The target, a cytochrome c oxidase subunit from seed plants (Spermatophyta): MSDAPPMAEKPTIKVETTPGDWRFPSANQTKRCFTCYIEYNKCIEAKGEGSDECTKYAKCYRSLCPGEWIERWKEQRANGTFAGPL

The starting binder, an antibody Fv: VH: QVQLVESGGGVVQPGRSLRLSCAASGFTFFEYSMHWVRQAPGKGLEWVAVILAYIDETYSVDSVKGRFTISRDNSKNTLFLQMNSLRAEDTAVYYCAKQDVSDDDNEWLEVWGQGTTVTVSS VL: QSVLTQPPSVSAAPGQKVTISCSGSSSNFERNAFSWYQQLPGTAPKLLIYDNNKRSSGIPDRFSGSKSGTSTTLGITGLQTGDEADYYCGTVDKSLSSVVFGGGTKLTVL

Predicted complex (target, then binder):
């Protein structure tokens, strides 16, 4: 099945949804989401929020990452427990 | 290069608790899902629990839900299994294992530790 | 109950070939990739085959894997006494975020 990503397509039955809809993410999908999130945050650190140069990374992680993961990572970064390179 | 080393096993009475640890090295720990797998004496392998890469969501086999908790400390590269309310049937060698994935999203348990023995007896 | 069924034991003489079968009970396994693990006496399991037919690093080419539908097969040629071990098939069940193992096959080299 995601083996089907999405049945091919993801107009979103599986796009940007609740955490439950992402209970069974592929490891590669999770990795791609995380990579985009990291690149976005590195980009805005270097270029400033709102920079046009960072828009591609923002579009990437917003399309791939469930909002719950983003909030969890934000909490972890604020608490000093985030394991990523930010 | 990749190493997993379990510890924390021992002999305990039913109803007691133990915490197992698995020290990991040689890879970027939080980027990989990690598992506990156990093997009762003379029996086969039984999957126990997983903690997912990046997001630390957890899942476990029904027979241990509510009693066992998998967790990890990514800053110390250490995986844990907190085992409460132990029963005789939990007697086993407990292995930690590192999952890997192919470009086609196929997954397997790439590296295993040596195991730590838990014996639950009256 | 999703089950991977293996014969409890197989045996063959040194130098010979042996195959170990692993049959899945559910059509859901049709889309799964299988792996094989070797457990030498008194040791931890070790990955032999992943992704149905790929050998793990350092595994000689006399070990092979294949898949047909919901079933997978481990092949061992040029059998050596050091191959005497328990062998497990396994697959990651993506829908449950869990792993399913076969019951294991004891290989005896006579």
């Amino acid at each position: 099945m995601s083996d089907a990503p999405p049945m091919a397509e993801k107009p979103t039955i599986k796009v940007e949804t609740t955490p439950g809809d992402w209970r069974f993410p592929s490891a590669n999908q999770t990795k791609r989401c995380f990579t985009c999130y990291i690149e976005y945050n590195k980009c805005i650190e270097a270029k400033g929020e709102g920079s046009d140069e960072c828009t591609k990374y923002a579009k990437c992680y917003r399309s791939l990452c469930p909002g719950e993961w983003i909030e969890r990572w934000k909490e972890q970064r604020a608490n000093g427990t985030f394991a990523g390179p930010l | 290069q990749v190493q997993l080393v379990e510890s924390g096993g021992g002999v305990v009475q039913p109803g007691r608790s133990l915490r197992l640890s698995c020290a990991a090295s040689g890879f970027t720990f939080f980027e990989y899902s990690m598992h506990w797998v156990r093997q009762a004496p003379g029996k086969g392998l039984e999957w126990v629990a997983v903690i997912l890469a990046y997001i630390d969501e957890t899942y476990s086999v029904d027979s241990v839900k509510g009693r066992f908790t998998i967790s990890r400390d990514n800053s110390k590269n250490t995986l844990f299994l907190q085992m409460n309310s132990l029963r005789a049937e939990d007697t086993a060698v407990y292995y930690c294992a590192k999952q890997d994935v192919s470009d086609d999203d196929n997954e397997w348990l790439e590296v295993w530790g040596q195991g730590t023995t838990v014996t639950v007896s009256s | 109950q999703s089950v991977l069924t293996q014969p409890p034991s197989v045996s063959a003489a040194p130098g010979q070939k042996v195959t170990i079968s692993c049959s899945g009970s559910s059509s859901n396994f049709e889309r799964n990739a299988f792996s094989w693990y070797q457990q030498l006496p008194g040791t931890a399991p070790k990955l032999l085959i992943y992704d149905n037919n790929k050998r793990s690093s350092g595994i000689p080419d006399r070990f092979s894997g294949s898949k047909s539908g919901t079933s997978t097969t481990l092949g061992i040629t040029g059998l050596q006494t050091g191959d005497e071990a328990d062998y497990y098939c396994g697959t990651v069940d993506k829908s449950l975020s869990s792993v399913v193992f076969g019951g294991g096959t004891k290989l005896t080299v006579l």

Residues are numbered sequentially along each chain, with HC and LC marking the antibody's heavy and light chains. The site combined a target segment running from loop into helix (F24 to F34), a helical patch (W69, R72 and W73) and a loop (A83 to P85). All structures and binding outcomes here were computed predictions, not measurements.

At the start, HC F30 in CDR-H1 lay against target F34, A83 and G84, and framework residue HC N74 also met A83. In CDR-H2, HC Y54 and I55 covered the helical surfaces, HC E57 paired with target R72, and HC Y59 hydrogen-bonded to the backbone of target R23. CDR-H3 engaged target S26 to N28 through HC V101, S102 and D105. Each mutant was built on the incumbent, the best design so far, and compared with it.

HC D103E left predicted binding about the same. This CDR-H3 aspartate only grazed target N28, and the glutamate did likewise, although the pose shifted. An extra methylene with the same charge apparently offered little at so marginal a contact, and the starting design remained the incumbent.

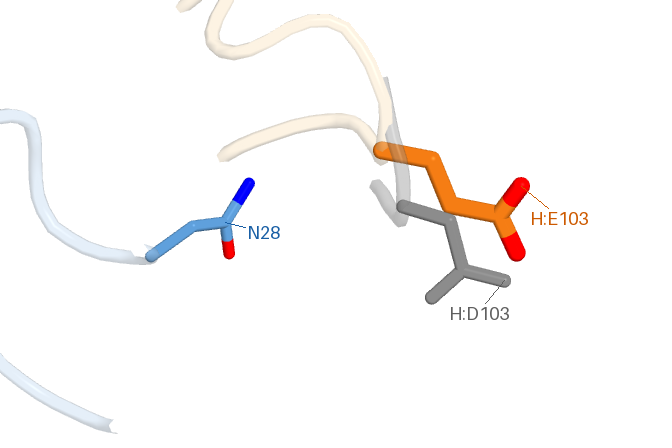
HC D103E beside target N28, with the old side chain in gray, the new one in orange and target residues in blue. Here and below, any dashes link polar atoms that lie close in one sampled model; the description keeps to bonds found in a majority of the models.

For HC D105Q/LC S95M, predicted binding was far weaker. HC D105 had nestled against target S26 and N28 and hydrogen-bonded to both, whereas LC S95 in CDR-L3 had merely brushed target F24. The mutant could not be placed reliably on the target. Replacing a short carboxylate with a longer, neutral amide may have disrupted the hydrogen bonds, but the two substitutions were not separated.

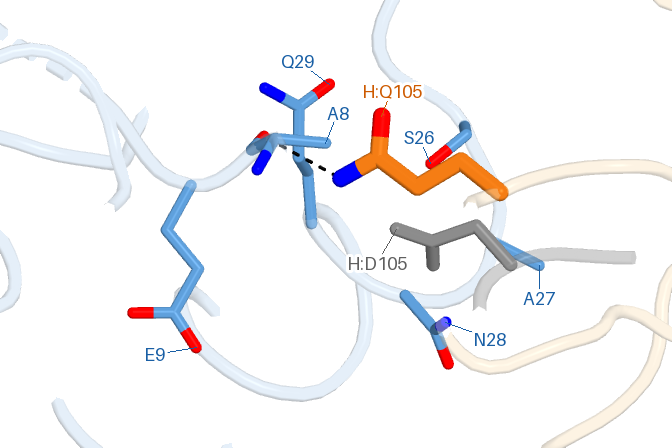
HC D105Q with target S26, A27, N28 and Q29.

HC Y54G was predicted to impair binding severely. The tyrosine had rested on target T30, K31 and F34 and made a backbone hydrogen bond to target W73; with glycine, no dependable pose emerged. Glycine removes the whole packing surface and loosens the backbone, so the tyrosine probably served as an anchor and may also have helped shape CDR-H2.

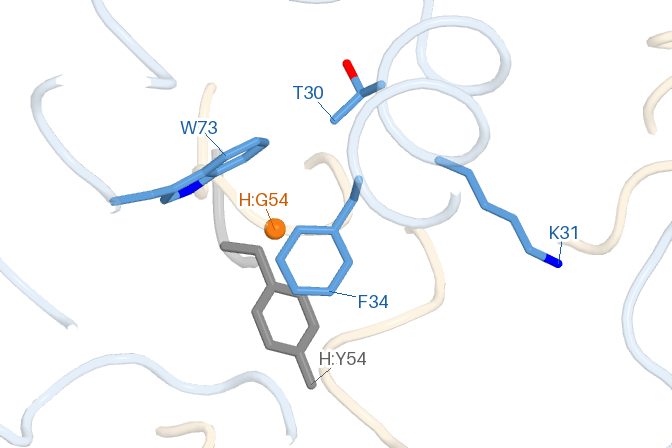
HC Y54G among target T30, K31, F34 and W73.

HC I55V came out about level with the incumbent in the prediction and was not kept. Like isoleucine, valine sat against target W69 and W73 and made a backbone hydrogen bond to target R72. Nearby, HC E57 gained a hydrogen bond to target W69. The tryptophans seemed to accept either β-branched hydrophobic side chain.

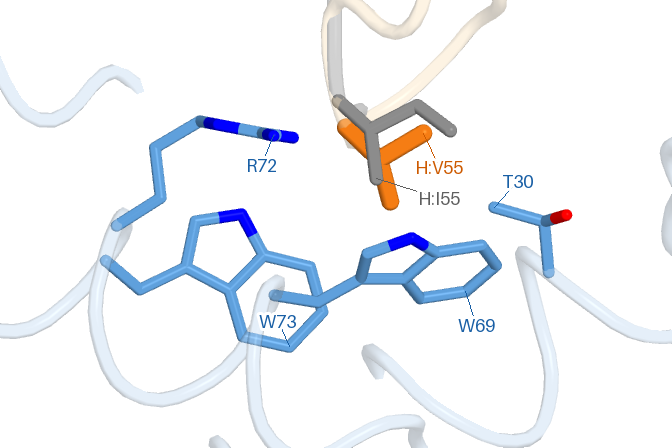
HC I55V with target T30, W69, R72 and W73.

HC F30V/LC R31K came out behind in the prediction. The phenylalanine had spanned target F34, A83 and G84, while LC R31 in CDR-L1 had no consistent contact. The mutant's placement was uncertain. Valine may have been too short to cover the surface that the ring had reached, although a contribution from the LC substitution could not be excluded.

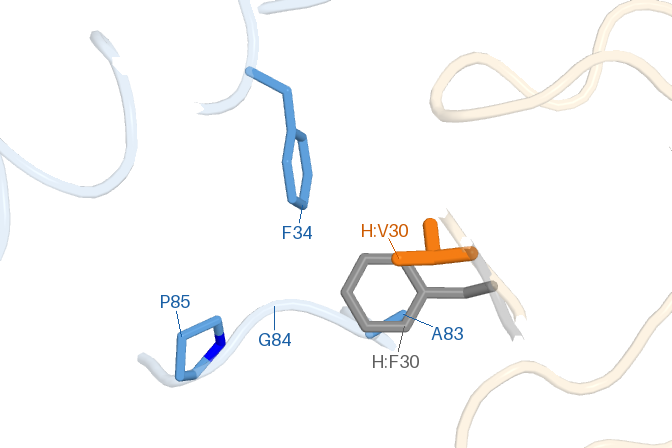
HC F30V facing target F34, A83, G84 and P85.

With HC F30H/Y54F, predicted binding was weaker. Both original rings had leaned on target F34, and the mutant gave no trustworthy pose from which to read new contacts. Histidine is smaller and more polar than phenylalanine, and phenylalanine lacks tyrosine's hydroxyl. Either change could have been responsible, but simply keeping both positions aromatic was not enough.

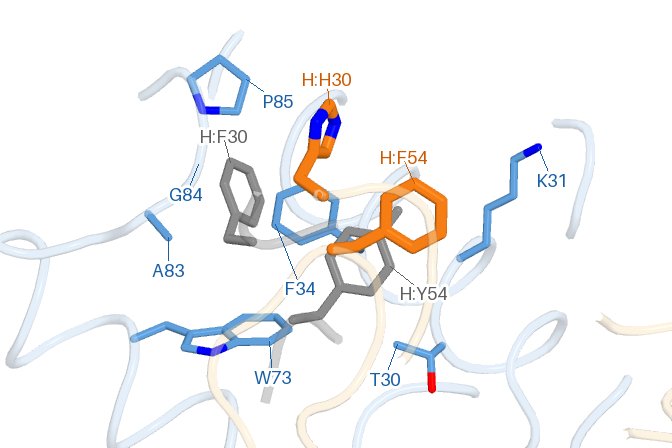
HC F30H/Y54F with target T30, K31, F34, W73 and A83 to P85.

HC F30Y/LC S56A was predicted to improve binding and became the incumbent. Tyrosine kept the phenylalanine's contacts with target F34, A83 and G84, and LC position 56 in CDR-L2 had no regular contact as either serine or alanine. Its location made the tyrosine the likelier contributor, since it preserved a flat packing face and added a polar tip. However, no new hydrogen bond appeared, and the contacts neither explained the gain nor assigned it to one substitution.

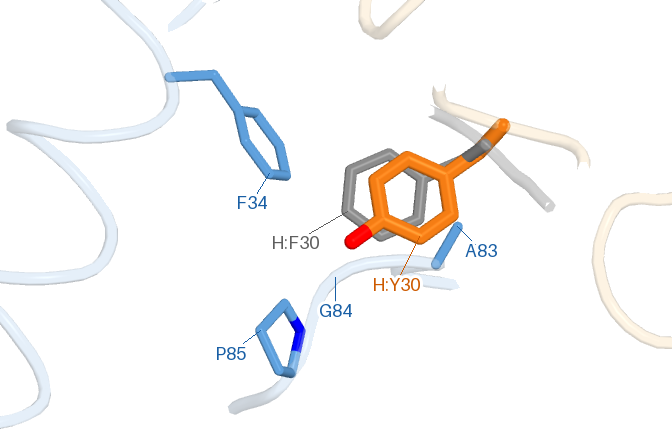
HC F30Y next to target F34, A83, G84 and P85.

LC S97D came out ahead in the prediction and was carried forward. In CDR-L3, the serine had skimmed target F24; in a shifted pose, the aspartate lightly touched target R23 instead. Attraction between carboxylate and arginine was conceivable, but no salt bridge formed, and the benefit may have come from the altered pose as a whole.

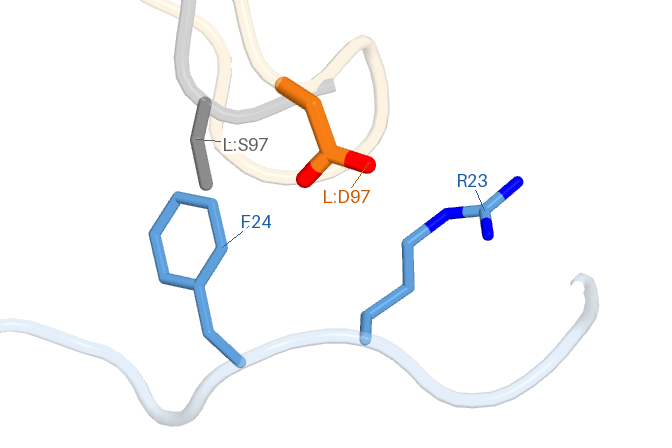
LC S97D near target R23 and F24, with the old binder laid onto the new pose.

Predicted binding was stronger for HC E57D/LC D97K, which took over as the incumbent. HC E57 had formed a salt bridge with target R72 but had also lain close to the like charge of target E68. The shorter aspartate kept the bridge without that close approach, plausibly easing repulsion. The pose shifted too, and LC K97 grazed target P25 in place of R23. Because the substitutions came together, neither could take sole credit. Still, a gain despite the charge reversal argued against LC position 97 needing an acid.

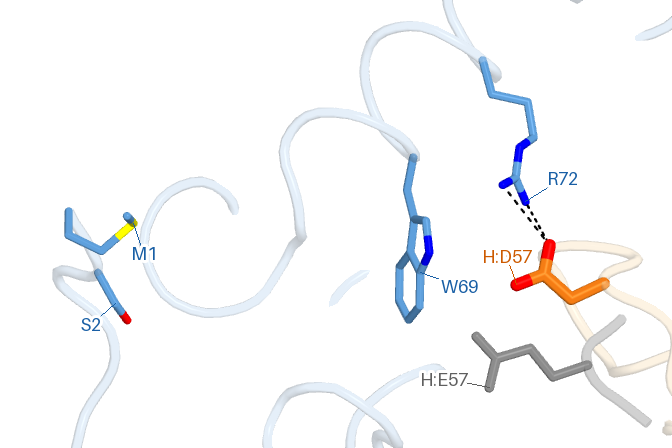
HC E57D with target W69 and R72.

HC Y30N/LC N28T fell far behind in the prediction. Where tyrosine had covered target F34, A83 and G84, asparagine reached only A83. LC position 28 in CDR-L1 made no persistent contact before or after. The lost ring packing was the most plausible cause, consistent with the mutant that carried HC V30, though both results involved a second substitution.

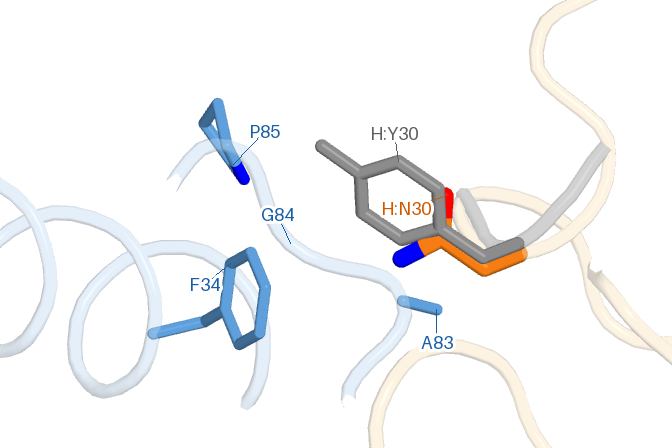
HC Y30N alongside target F34, A83, G84 and P85.

LC K97N was predicted to impair binding, so the lysine stayed. Asparagine settled against target F24, whereas lysine had scarcely met target P25. Closer contact therefore did not mean a better design, and the contacts left this result unexplained.

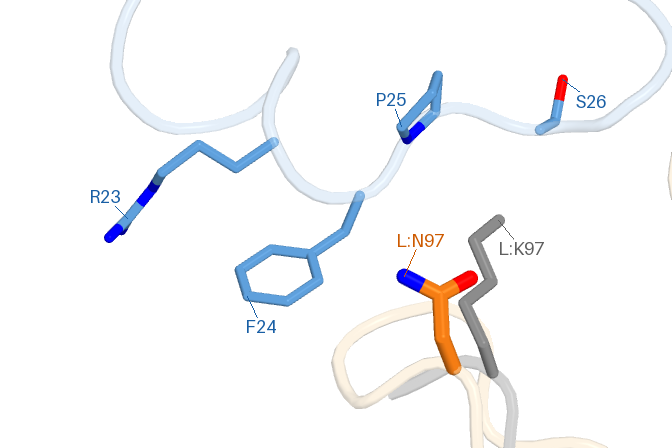
LC K97N with target R23, F24, P25 and S26.

HC A53T/Y54Q made predicted binding much weaker. In CDR-H2, HC A53 had just reached target T30, beside the tyrosine lying across target T30, K31 and F34. No reliable arrangement was found for the mutant. Flexible, polar glutamine lacks a ring's broad face, and its effect here would fit the result for HC Y54G. The bulkier threonine might also have crowded the loop.

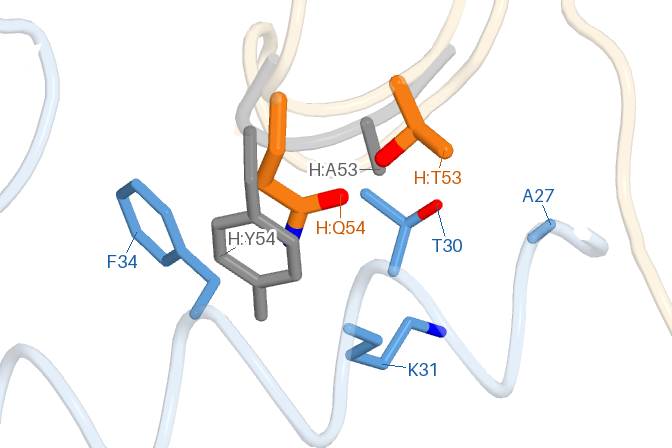
HC A53T/Y54Q with target A27, T30, K31 and F34.

LC S27L made little difference to predicted binding and was not retained. Neither serine nor leucine at this CDR-L1 position held a lasting contact with the target. An added hydrophobic side chain usually helps only when it can be buried against something, and this one apparently found no partner.

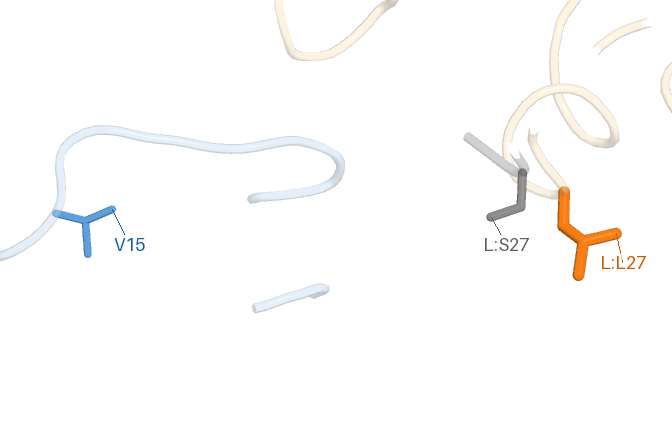
LC S27L and target V15.

LC S95N was roughly even with the incumbent in the prediction, and the serine was kept. A faint contact with target F24 gave way to packing against target G20. Trading one peripheral contact for another seemed to bring no net benefit.

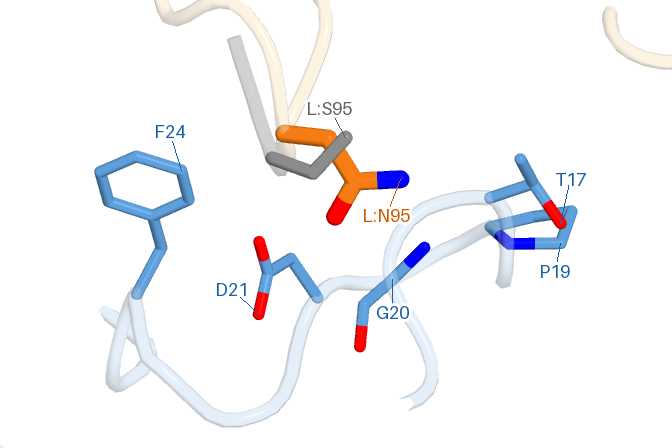
LC S95N with target T17, P19, G20, D21 and F24.

HC I55Q/D105Y came out far behind in the prediction. The isoleucine had lain against target W69 and W73, and the aspartate had hydrogen-bonded to target S26 and N28, including the N28 backbone. The mutant's pose was too uncertain to interpret. It put a polar amide where tryptophans had met a hydrocarbon, and a bulky ring where a compact hydrogen-bond acceptor had fitted. Either mismatch, or both, could have caused the loss.

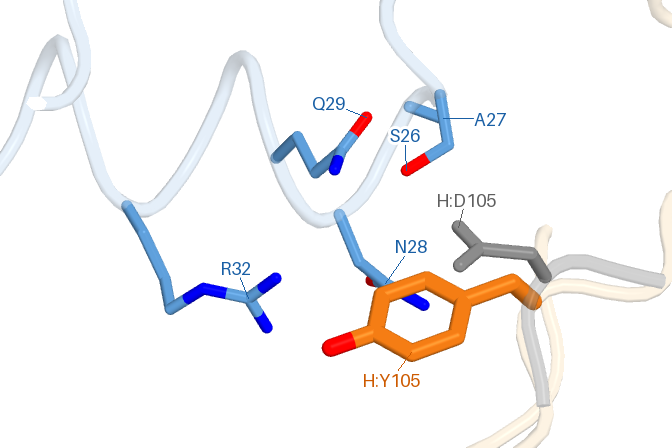
HC D105Y with target S26 to Q29 and R32, with the mutant laid onto the earlier design's pose.

The best design overall carried HC F30Y/E57D and LC S56A/S97K, and its predicted binding was far stronger than that of the start, with a confidently modelled interface.

Its sequence: VH: QVQLVESGGGVVQPGRSLRLSCAASGFTFYEYSMHWVRQAPGKGLEWVAVILAYIDDTYSVDSVKGRFTISRDNSKNTLFLQMNSLRAEDTAVYYCAKQDVSDDDNEWLEVWGQGTTVTVSS VL: QSVLTQPPSVSAAPGQKVTISCSGSSSNFERNAFSWYQQLPGTAPKLLIYDNNKRASGIPDRFSGSKSGTSTTLGITGLQTGDEADYYCGTVDKSLKSVVFGGGTKLTVL

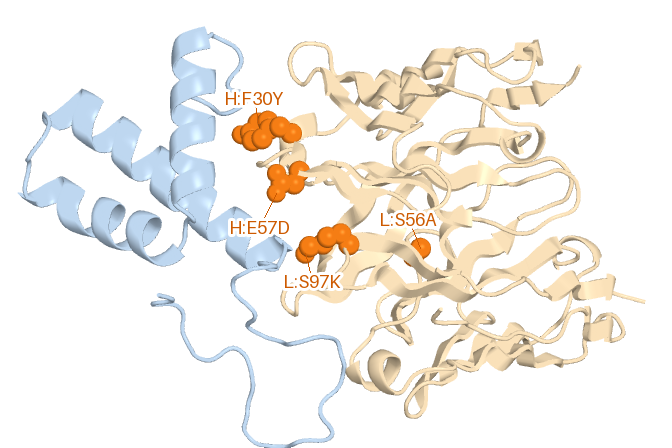
The whole final complex, with the target in pale blue, the binder in pale orange and the side chains that differ from the start as orange spheres.

Against this target, the predictions favored an interface carried by the heavy chain. They preferred large aromatic side chains around target F34, with tyrosine at HC 30 extending over target A83 and G84, and tyrosine at HC 54 over target T30 and K31. Target W69 and W73 suited a branched hydrophobic residue at HC 55, either isoleucine or valine.

For the polar contacts, the favored design used short acids. HC D57 paired with target R72 while staying clear of target E68, and HC D105 hydrogen-bonded to target S26 and N28. Backbone hydrogen bonds from HC S102 and D103 to target N28 supported these, as did HC V101 against target A27 and HC N74 against target A83. On the light chain, lysine was preferred to asparagine at position 97, for no evident structural reason.

The predictions argued most directly against stripping the side chain from HC 54. With the caution due to paired substitutions, they also disfavored glutamine at HC 54 or 55, smaller residues at HC 30, and a longer amide or bulky ring at HC 105.